# A nanobody against a Rieske iron-sulphur domain

The target was a Rieske (2Fe-2S) iron-sulphur domain protein from Actinomycetota.

Target sequence: MPLCRVGELAPGEMRRVVREDGPPLAVYNVDGVFHATDDTCTHARASLTEGDLDGCEVVCPVHMGAFDVRSGEPLCFPVTRALRTYEVAVEDGVVWALDSAPARS

Starting nanobody, numbered sequentially along the chain: QVQLQESGGGLVQPGGSLRLSCAASGLVSSKDSMSWYRQAPGKERELVATTLPLSGRAQYADSVKGRFTISRDNAKNTVSLQMNSLKPEDTAVYYCNLGARRPGYIEPYWGQGTQVTVSS

The predicted pose of the binder on its target:
Amino acid sequence: MPLCRVGELAPGEMRRVVREDGPPLAVYNVDGVFHATDDTCTHARASLTEGDLDGCEVVCPVHMGAFDVRSGEPLCFPVTRALRTYEVAVEDGVVWALDSAPARS
Amino acid sequence: QVQLQESGGGLVQPGGSLRLSCAASGLVSSKDSMSWYRQAPGKERELVATTLPLSGRAQYADSVKGRFTISRDNAKNTVSLQMNSLKPEDTAVYYCNLGARRPGYIEPYWGQGTQVTVSS
């Protein structure tokens, strides 16, 4: 699914991407490299893209838990569980999330 | 296993200062998160300050920004909280937290807490 155009998201920026058939995604530009995760923090139903991005560390706005956006690894309590990450491809100036179907438990 | 020991709490007048310290021992890493939380009577435990494990930068609750400073010494596995311009609203038990990084998961550890009382 398309996330953004390359020029729309500067290094150090992130953006929420709404989709029809699942929870929103987040796209991040980390020093010119794009990453994608679920936008919903695993600790609480908060939007990560409303928080802060510091290098590769995204900080949730509600309880300041943090994740590494490259791997989805949790970095700071109160988050304890990883984010889902999505493989990213850049094609014709568009950033794509590959295999973005929502996980169902 | 991880043990945490807080120190430095006490009674202080409004406008005063305190410095809290927390020493971590056991199976600890510089990649683990270390944070300060507090809990006032009748309230939920809230984050006060943390250091980001990769960048080392500090994050603060809005209520303490500009007054509190967190610092971490990775060589000693110690985190400190310098609390300046203290207010009665800062009265709480302050807890040290270590978030031990495991594959795909964080295991949290807590100290027993140290009381901070700000009263005239």

All structures and binding effects described here were predicted by computation, and none was measured.

## CDR3 and CDR1 at the target's Pro74–Thr80 loop

Once Ile106→Ala was in the binder's sequence, predicted affinity was far lower. In the parent, the best design so far, this CDR3 isoleucine lay against the target's Pro74, Leu75, Cys76 and Thr80, and its backbone formed a hydrogen bond with that of Thr80. The mutant could not be placed reliably on the target. Alanine can make the same backbone bond, so the likely cause was the loss of nonpolar bulk against this loop.

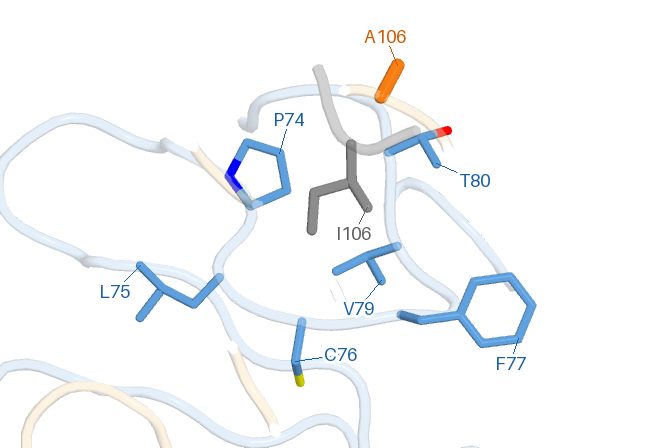
Ile106→Ala beside target residues Pro74 to Phe77, Val79 and Thr80, with the old side chain in gray, the new one in orange and the target's residues in blue. In every panel, a dashed line is a polar contact in that particular model; the description keeps to bonds found in a majority of the models.

Lys31→Arg, in CDR1, seemed not to matter for predicted binding. Neither side chain kept a lasting contact with the target, and the positive charge was preserved. The starting design remained the parent.

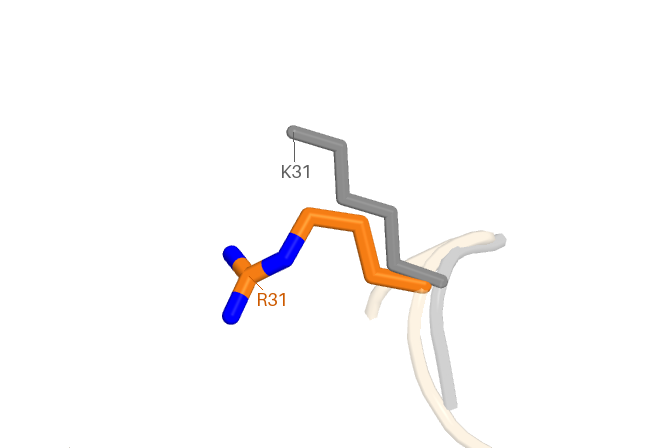
Lys31→Arg, with no target residue near enough to be drawn.

The Ile106→Leu form of the binder was predicted to grip the target more tightly. Leucine kept all of isoleucine's contacts, including the backbone bond to the target's Thr80, and also reached Phe77. Elsewhere, the binder's Ser33 and Tyr37 gained hydrogen bonds to the backbone of target Leu75 and Phe77, respectively. Leucine is the same size as isoleucine but branches farther from the backbone, which may have let the loop seat more closely. This mutant became the parent.

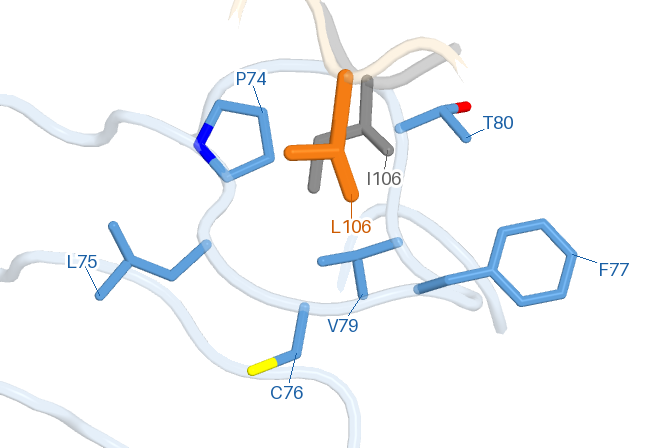
Ile106→Leu against target residues Pro74 to Phe77, Val79 and Thr80.

With Asn97→Gln + Leu106→Gly + Pro108→Gly in CDR3, predicted affinity fell steeply. All three original residues had touched the target's Phe77, and the mutant had no dependable docked position. The glycines removed nonpolar surface and probably loosened the loop, while glutamine lengthened a side chain beside the aromatic ring. The result agreed with the earlier alanine mutant at 106, but could not be assigned to any one edit.

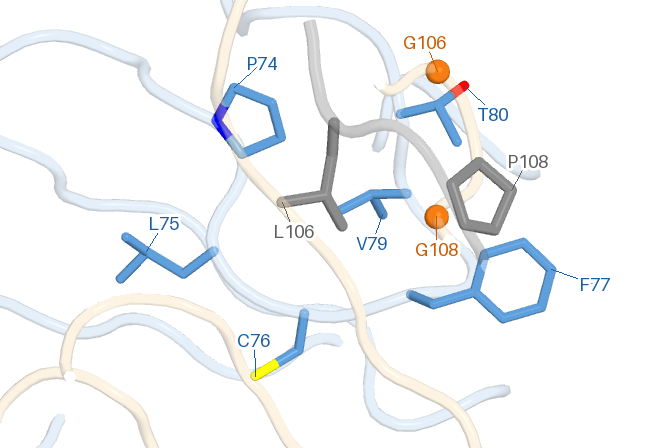
Leu106→Gly and Pro108→Gly, laid onto the parent's pose near target Pro74 to Phe77, Val79 and Thr80.

Lys31→Arg, now made in the Leu106 parent, appeared to leave predicted binding unchanged. As before, neither lysine nor arginine engaged the target consistently, and the edit was not kept.

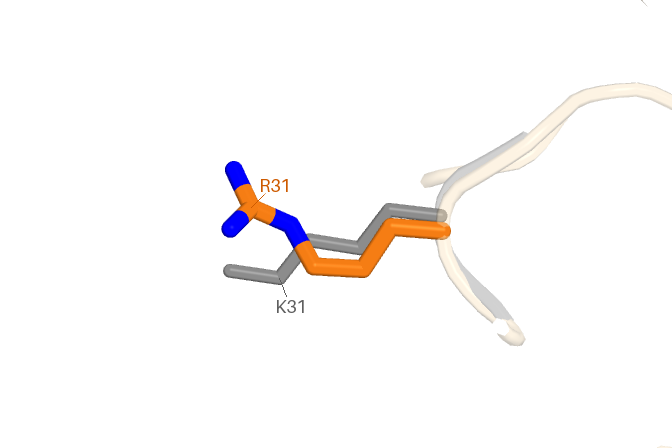
Lys31→Arg in the Leu106 parent, with no target residue within drawing range.

## CDR1 and CDR2 at the target's loop and strands

The Ser33→Asn + Leu52→Ala + Ser55→Leu form was predicted to hold the target far less tightly. In the parent, CDR1's Ser33 touched the target's Cys76 and bonded to the backbone of Leu75. In CDR2, Leu52 rested on the target's strand residues Glu57 and Val59, while Ser55 hydrogen-bonded to Glu57. No convincing complex emerged for the mutant. Crowding at 33, a gap at 52 and the loss of a hydroxyl beside a carboxylate were all plausible causes, and this mutant could not separate them.

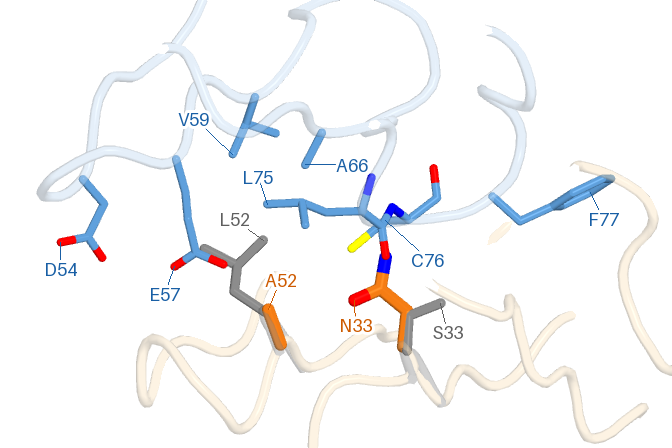
Ser33→Asn and Leu52→Ala, laid onto the parent's pose near target Glu57, Val59 and Leu75 to Phe77.

Once Ser33→Arg alone was introduced, predicted affinity was much lower. Serine had fitted against the target's Cys76 and the backbone of Leu75, whereas the arginine mutant found no reliable binding mode. The site probably had too little room for a long, charged side chain, even on a target with acidic residues nearby.

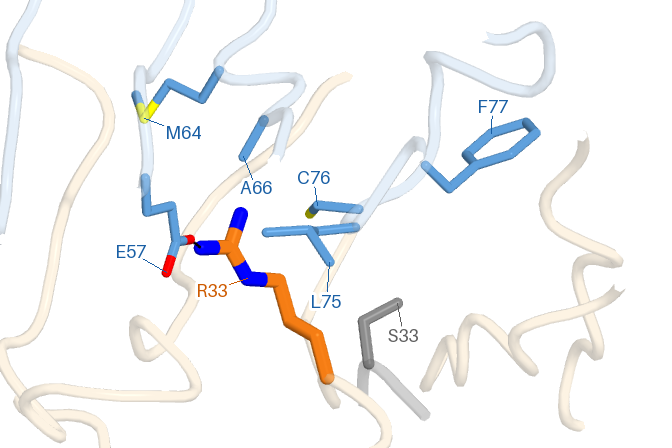
Ser33→Arg near target Glu57, Met64, Ala66 and Leu75 to Phe77.

Arg57→Asn, in CDR2, seemed to make little difference to predicted binding. The binder's arginine had lain against the target's Asp54 and formed a salt bridge with it, and asparagine made a hydrogen bond to the same residue instead. Exposed salt bridges often contribute little because water competes for both charges, which may be why a neutral donor sufficed. The parent kept Arg57.

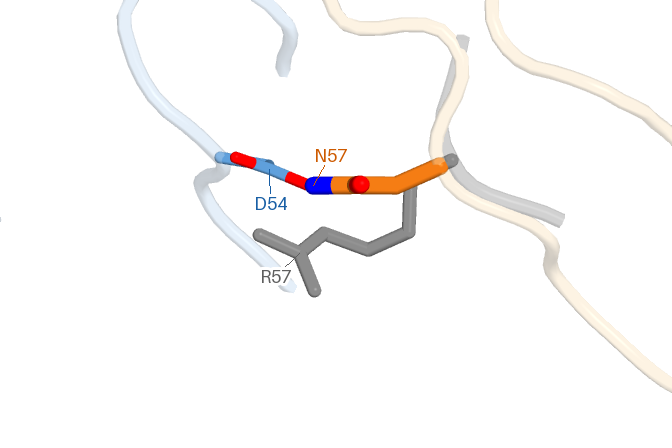
Arg57→Asn beside target Asp54.

## The three CDRs around target Glu57 and Glu73

The Ser55→Gly + Gly104→Leu + Leu106→Met form had a far weaker predicted grip. The binder's Ser55 had bonded to target Glu57, Gly104 had only grazed target Thr80 and Ala82, and Leu106 had covered the nonpolar loop. The mutant's position on the target was unresolved. It lacked the serine hydroxyl, carried bulk where glycine may have allowed a tight turn, and had a more flexible side chain at 106. Because these changes came together, methionine itself could not be ruled out.

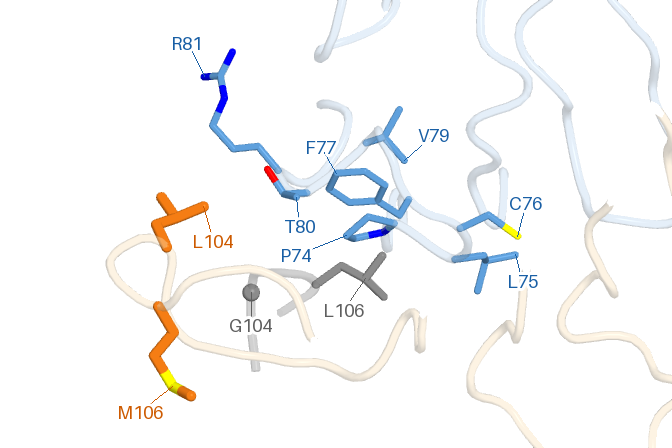
Leu106→Met and Gly104→Leu, laid onto the parent's pose near target Pro74 to Phe77 and Val79 to Arg81.

With Ser33→Phe + Leu54→Ile + Arg101→Ser in place, predicted affinity dropped sharply. Phe33 touched the target's Leu75, Cys76 and Phe77 but lost serine's hydrogen bond. Ile54, in CDR2, retained leucine's contacts with target Glu57, Asp68 and Leu75 and added Cys56. In CDR3, Ser101 no longer engaged the target, where arginine had formed a salt bridge with Glu73 and leaned on Leu75. The lost polar interactions may have outweighed the added packing, though no single edit was isolated. Touching more target residues did not guarantee a better prediction.

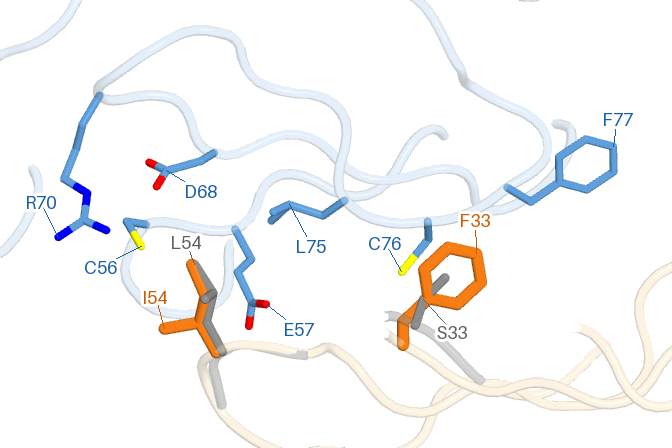
Leu54→Ile and Ser33→Phe near target Cys56, Glu57, Asp68, Arg70 and Leu75 to Phe77.

Leu52→Ile seemed to hurt predicted binding. Leucine had reached both Glu57 and Val59 of the target, whereas isoleucine touched only Glu57. The binder's Thr50 picked up a contact with target Cys76, but Ser33 and Tyr37 lost their hydrogen bonds to the target backbone. Branching close to the main chain probably shortened the reach toward Val59 and shifted the binder. As at position 106, the two isomers were not interchangeable.

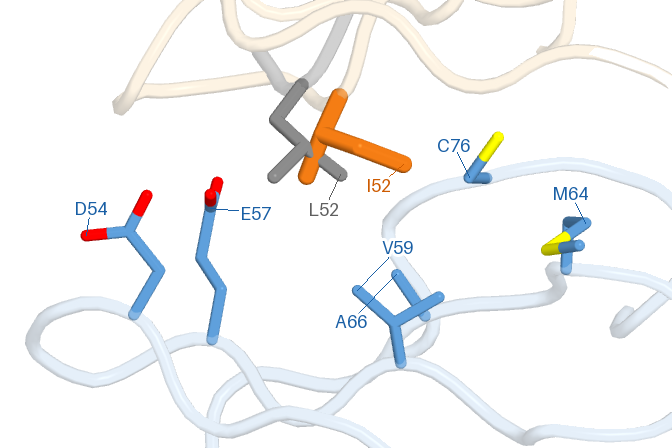
Leu52→Ile near target Asp54, Glu57, Val59, Met64, Ala66 and Cys76.

The Lys31→Arg + Gln59→Arg + Arg101→Tyr form was predicted to bind the target more tightly. Arg31 now bonded to the backbone of target Pro74 and lay against Leu75. In CDR2, Gln59 had only brushed the target's Val59 and Met64, whereas Arg59 formed salt bridges with its Asp52 and Asp54. Tyr101 replaced the salt bridge to target Glu73 with a hydrogen bond and packing against that residue, and gave up the Leu75 contact.

The neighbours adjusted too. The binder's Gly104 gained a backbone hydrogen bond to target Glu73, and Ser33 switched its bond from the backbone of target Leu75 to that of Phe77. Tyr37 lost its hydrogen bond, and Leu106 no longer touched Phe77. Placing a positive charge beside the aspartates was a plausible source of the gain, but was never tested alone. Arg31, neutral by itself, may have needed the other edits to reach the target. All three were carried into the new parent.

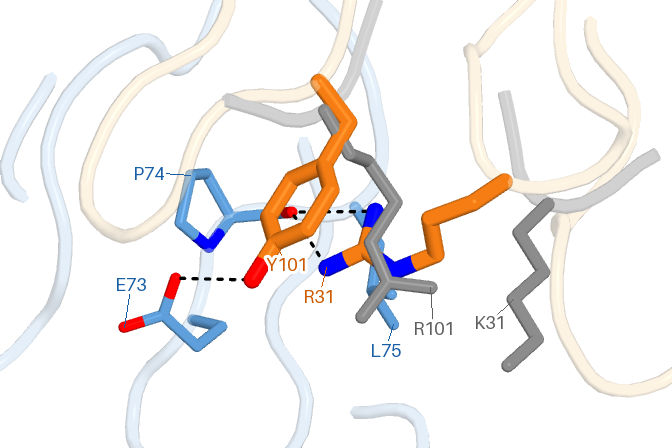
Arg101→Tyr and Lys31→Arg beside target Glu73, Pro74 and Leu75.

## The CDR3 tip and the flanking loops

Once Arg102→Gln + Tyr105→Trp + Leu106→Asp were in CDR3, predicted affinity was far lower. Arg102 had made only glancing contact with the target's Glu73, Tyr105 had rested on its Thr80, and Leu106 on its Pro74, Leu75 and Cys76. The mutant yielded no trustworthy complex. Burying a carboxylate against nonpolar residues is costly, which made Asp106 a reasonable suspect, although the other edits may have contributed.

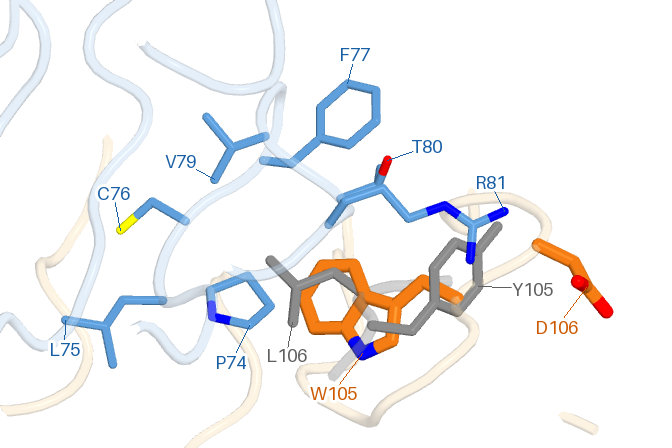
Leu106→Asp and Tyr105→Trp, laid onto the parent's pose near target Pro74 to Phe77 and Val79 to Arg81.

Tyr105→Met appeared to have no real effect on predicted binding. Tyrosine had packed against the target's Thr80, while methionine only skimmed Pro74 and Thr80. The ring's contact therefore seemed to contribute little, and the parent stayed as it was.

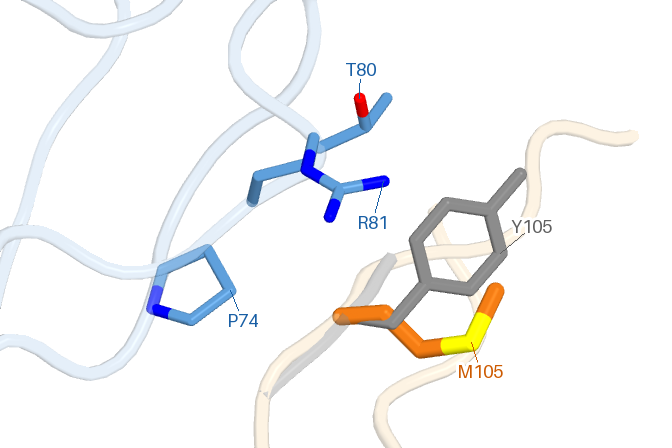
Tyr105→Met near target Pro74, Thr80 and Arg81.

The Val28→Ile form was predicted to grip the target about as tightly as the parent. This CDR1 position had no persistent target contact with either residue, so the extra methylene had little to act on. The edit was not kept.

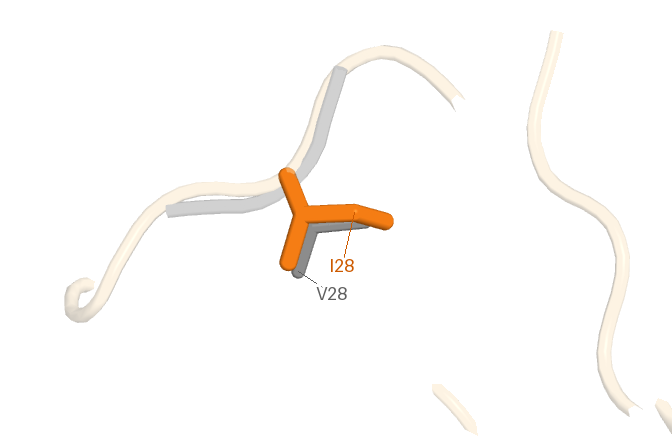
Val28→Ile, with no target residue close enough to show.

With Leu54→Ile + Ser55→Lys + Leu106→Arg, predicted affinity was greatly reduced. The parent's Leu54 and Ser55 had both hydrogen-bonded to target Glu57, and Leu106 had sat on the nonpolar loop. The mutant did not settle into a credible pose. Lysine could in principle pair with glutamate but may have been too long here, and arginine brought a charge to a nonpolar site. The individual effects remained unknown.

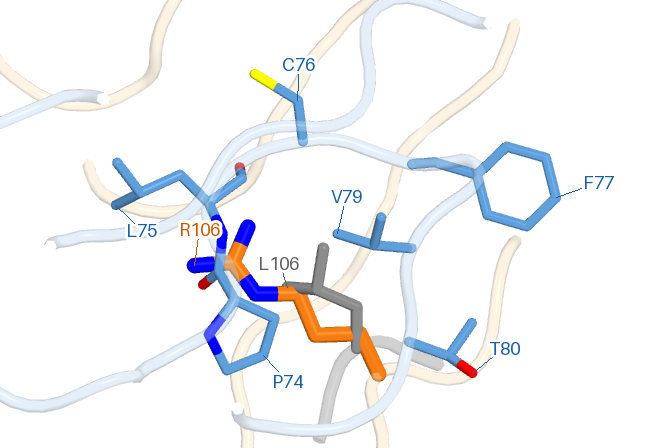
Leu106→Arg, laid onto the parent's pose near target Pro74 to Phe77, Val79 and Thr80.

## The whole interface

The best design carried Lys31→Arg + Gln59→Arg + Arg101→Tyr + Ile106→Leu. It was predicted to bind far better than the starting nanobody, although its modelled interface was only moderately certain.

Final sequence: QVQLQESGGGLVQPGGSLRLSCAASGLVSSRDSMSWYRQAPGKERELVATTLPLSGRARYADSVKGRFTISRDNAKNTVSLQMNSLKPEDTAVYYCNLGAYRPGYLEPYWGQGTQVTVSS

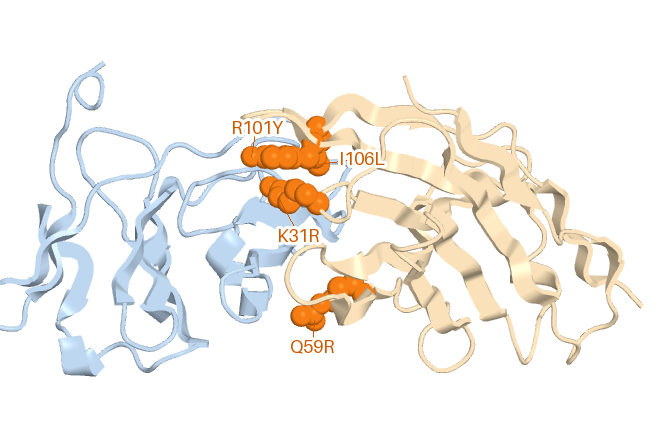
The final complex, with the target in pale blue, the binder in pale orange and the side chains that differ from the start as orange spheres.

The predictions favored nonpolar cover for the target's Pro74–Phe77 stretch. Leucine served best at binder position 106, with its backbone bonded to target Thr80. The binder's Pro53 lay on target Leu75 and Cys76, while its Tyr37, Asn97, Pro108 and Trp110 surrounded Phe77. Position 33 favored a small, polar serine.

Along the target's strands, the predictions favored leucine at binder position 52 to reach Val59, with Leu54 and Ser55 bonded to Glu57. The best design met the target's Asp52 and Asp54 with Arg59, its Glu73 with Tyr101, and its Pro74 backbone with Arg31, though these edits were supported only as a set. Binder positions 28, 57 and 105 tolerated the single edits tried.

The predictions argued most directly against alanine at binder position 106, arginine at 33 and isoleucine at 52. On the weaker evidence of combined edits, they also disfavored glycine or a charge at 106, other larger residues at 33, and replacing Ser55.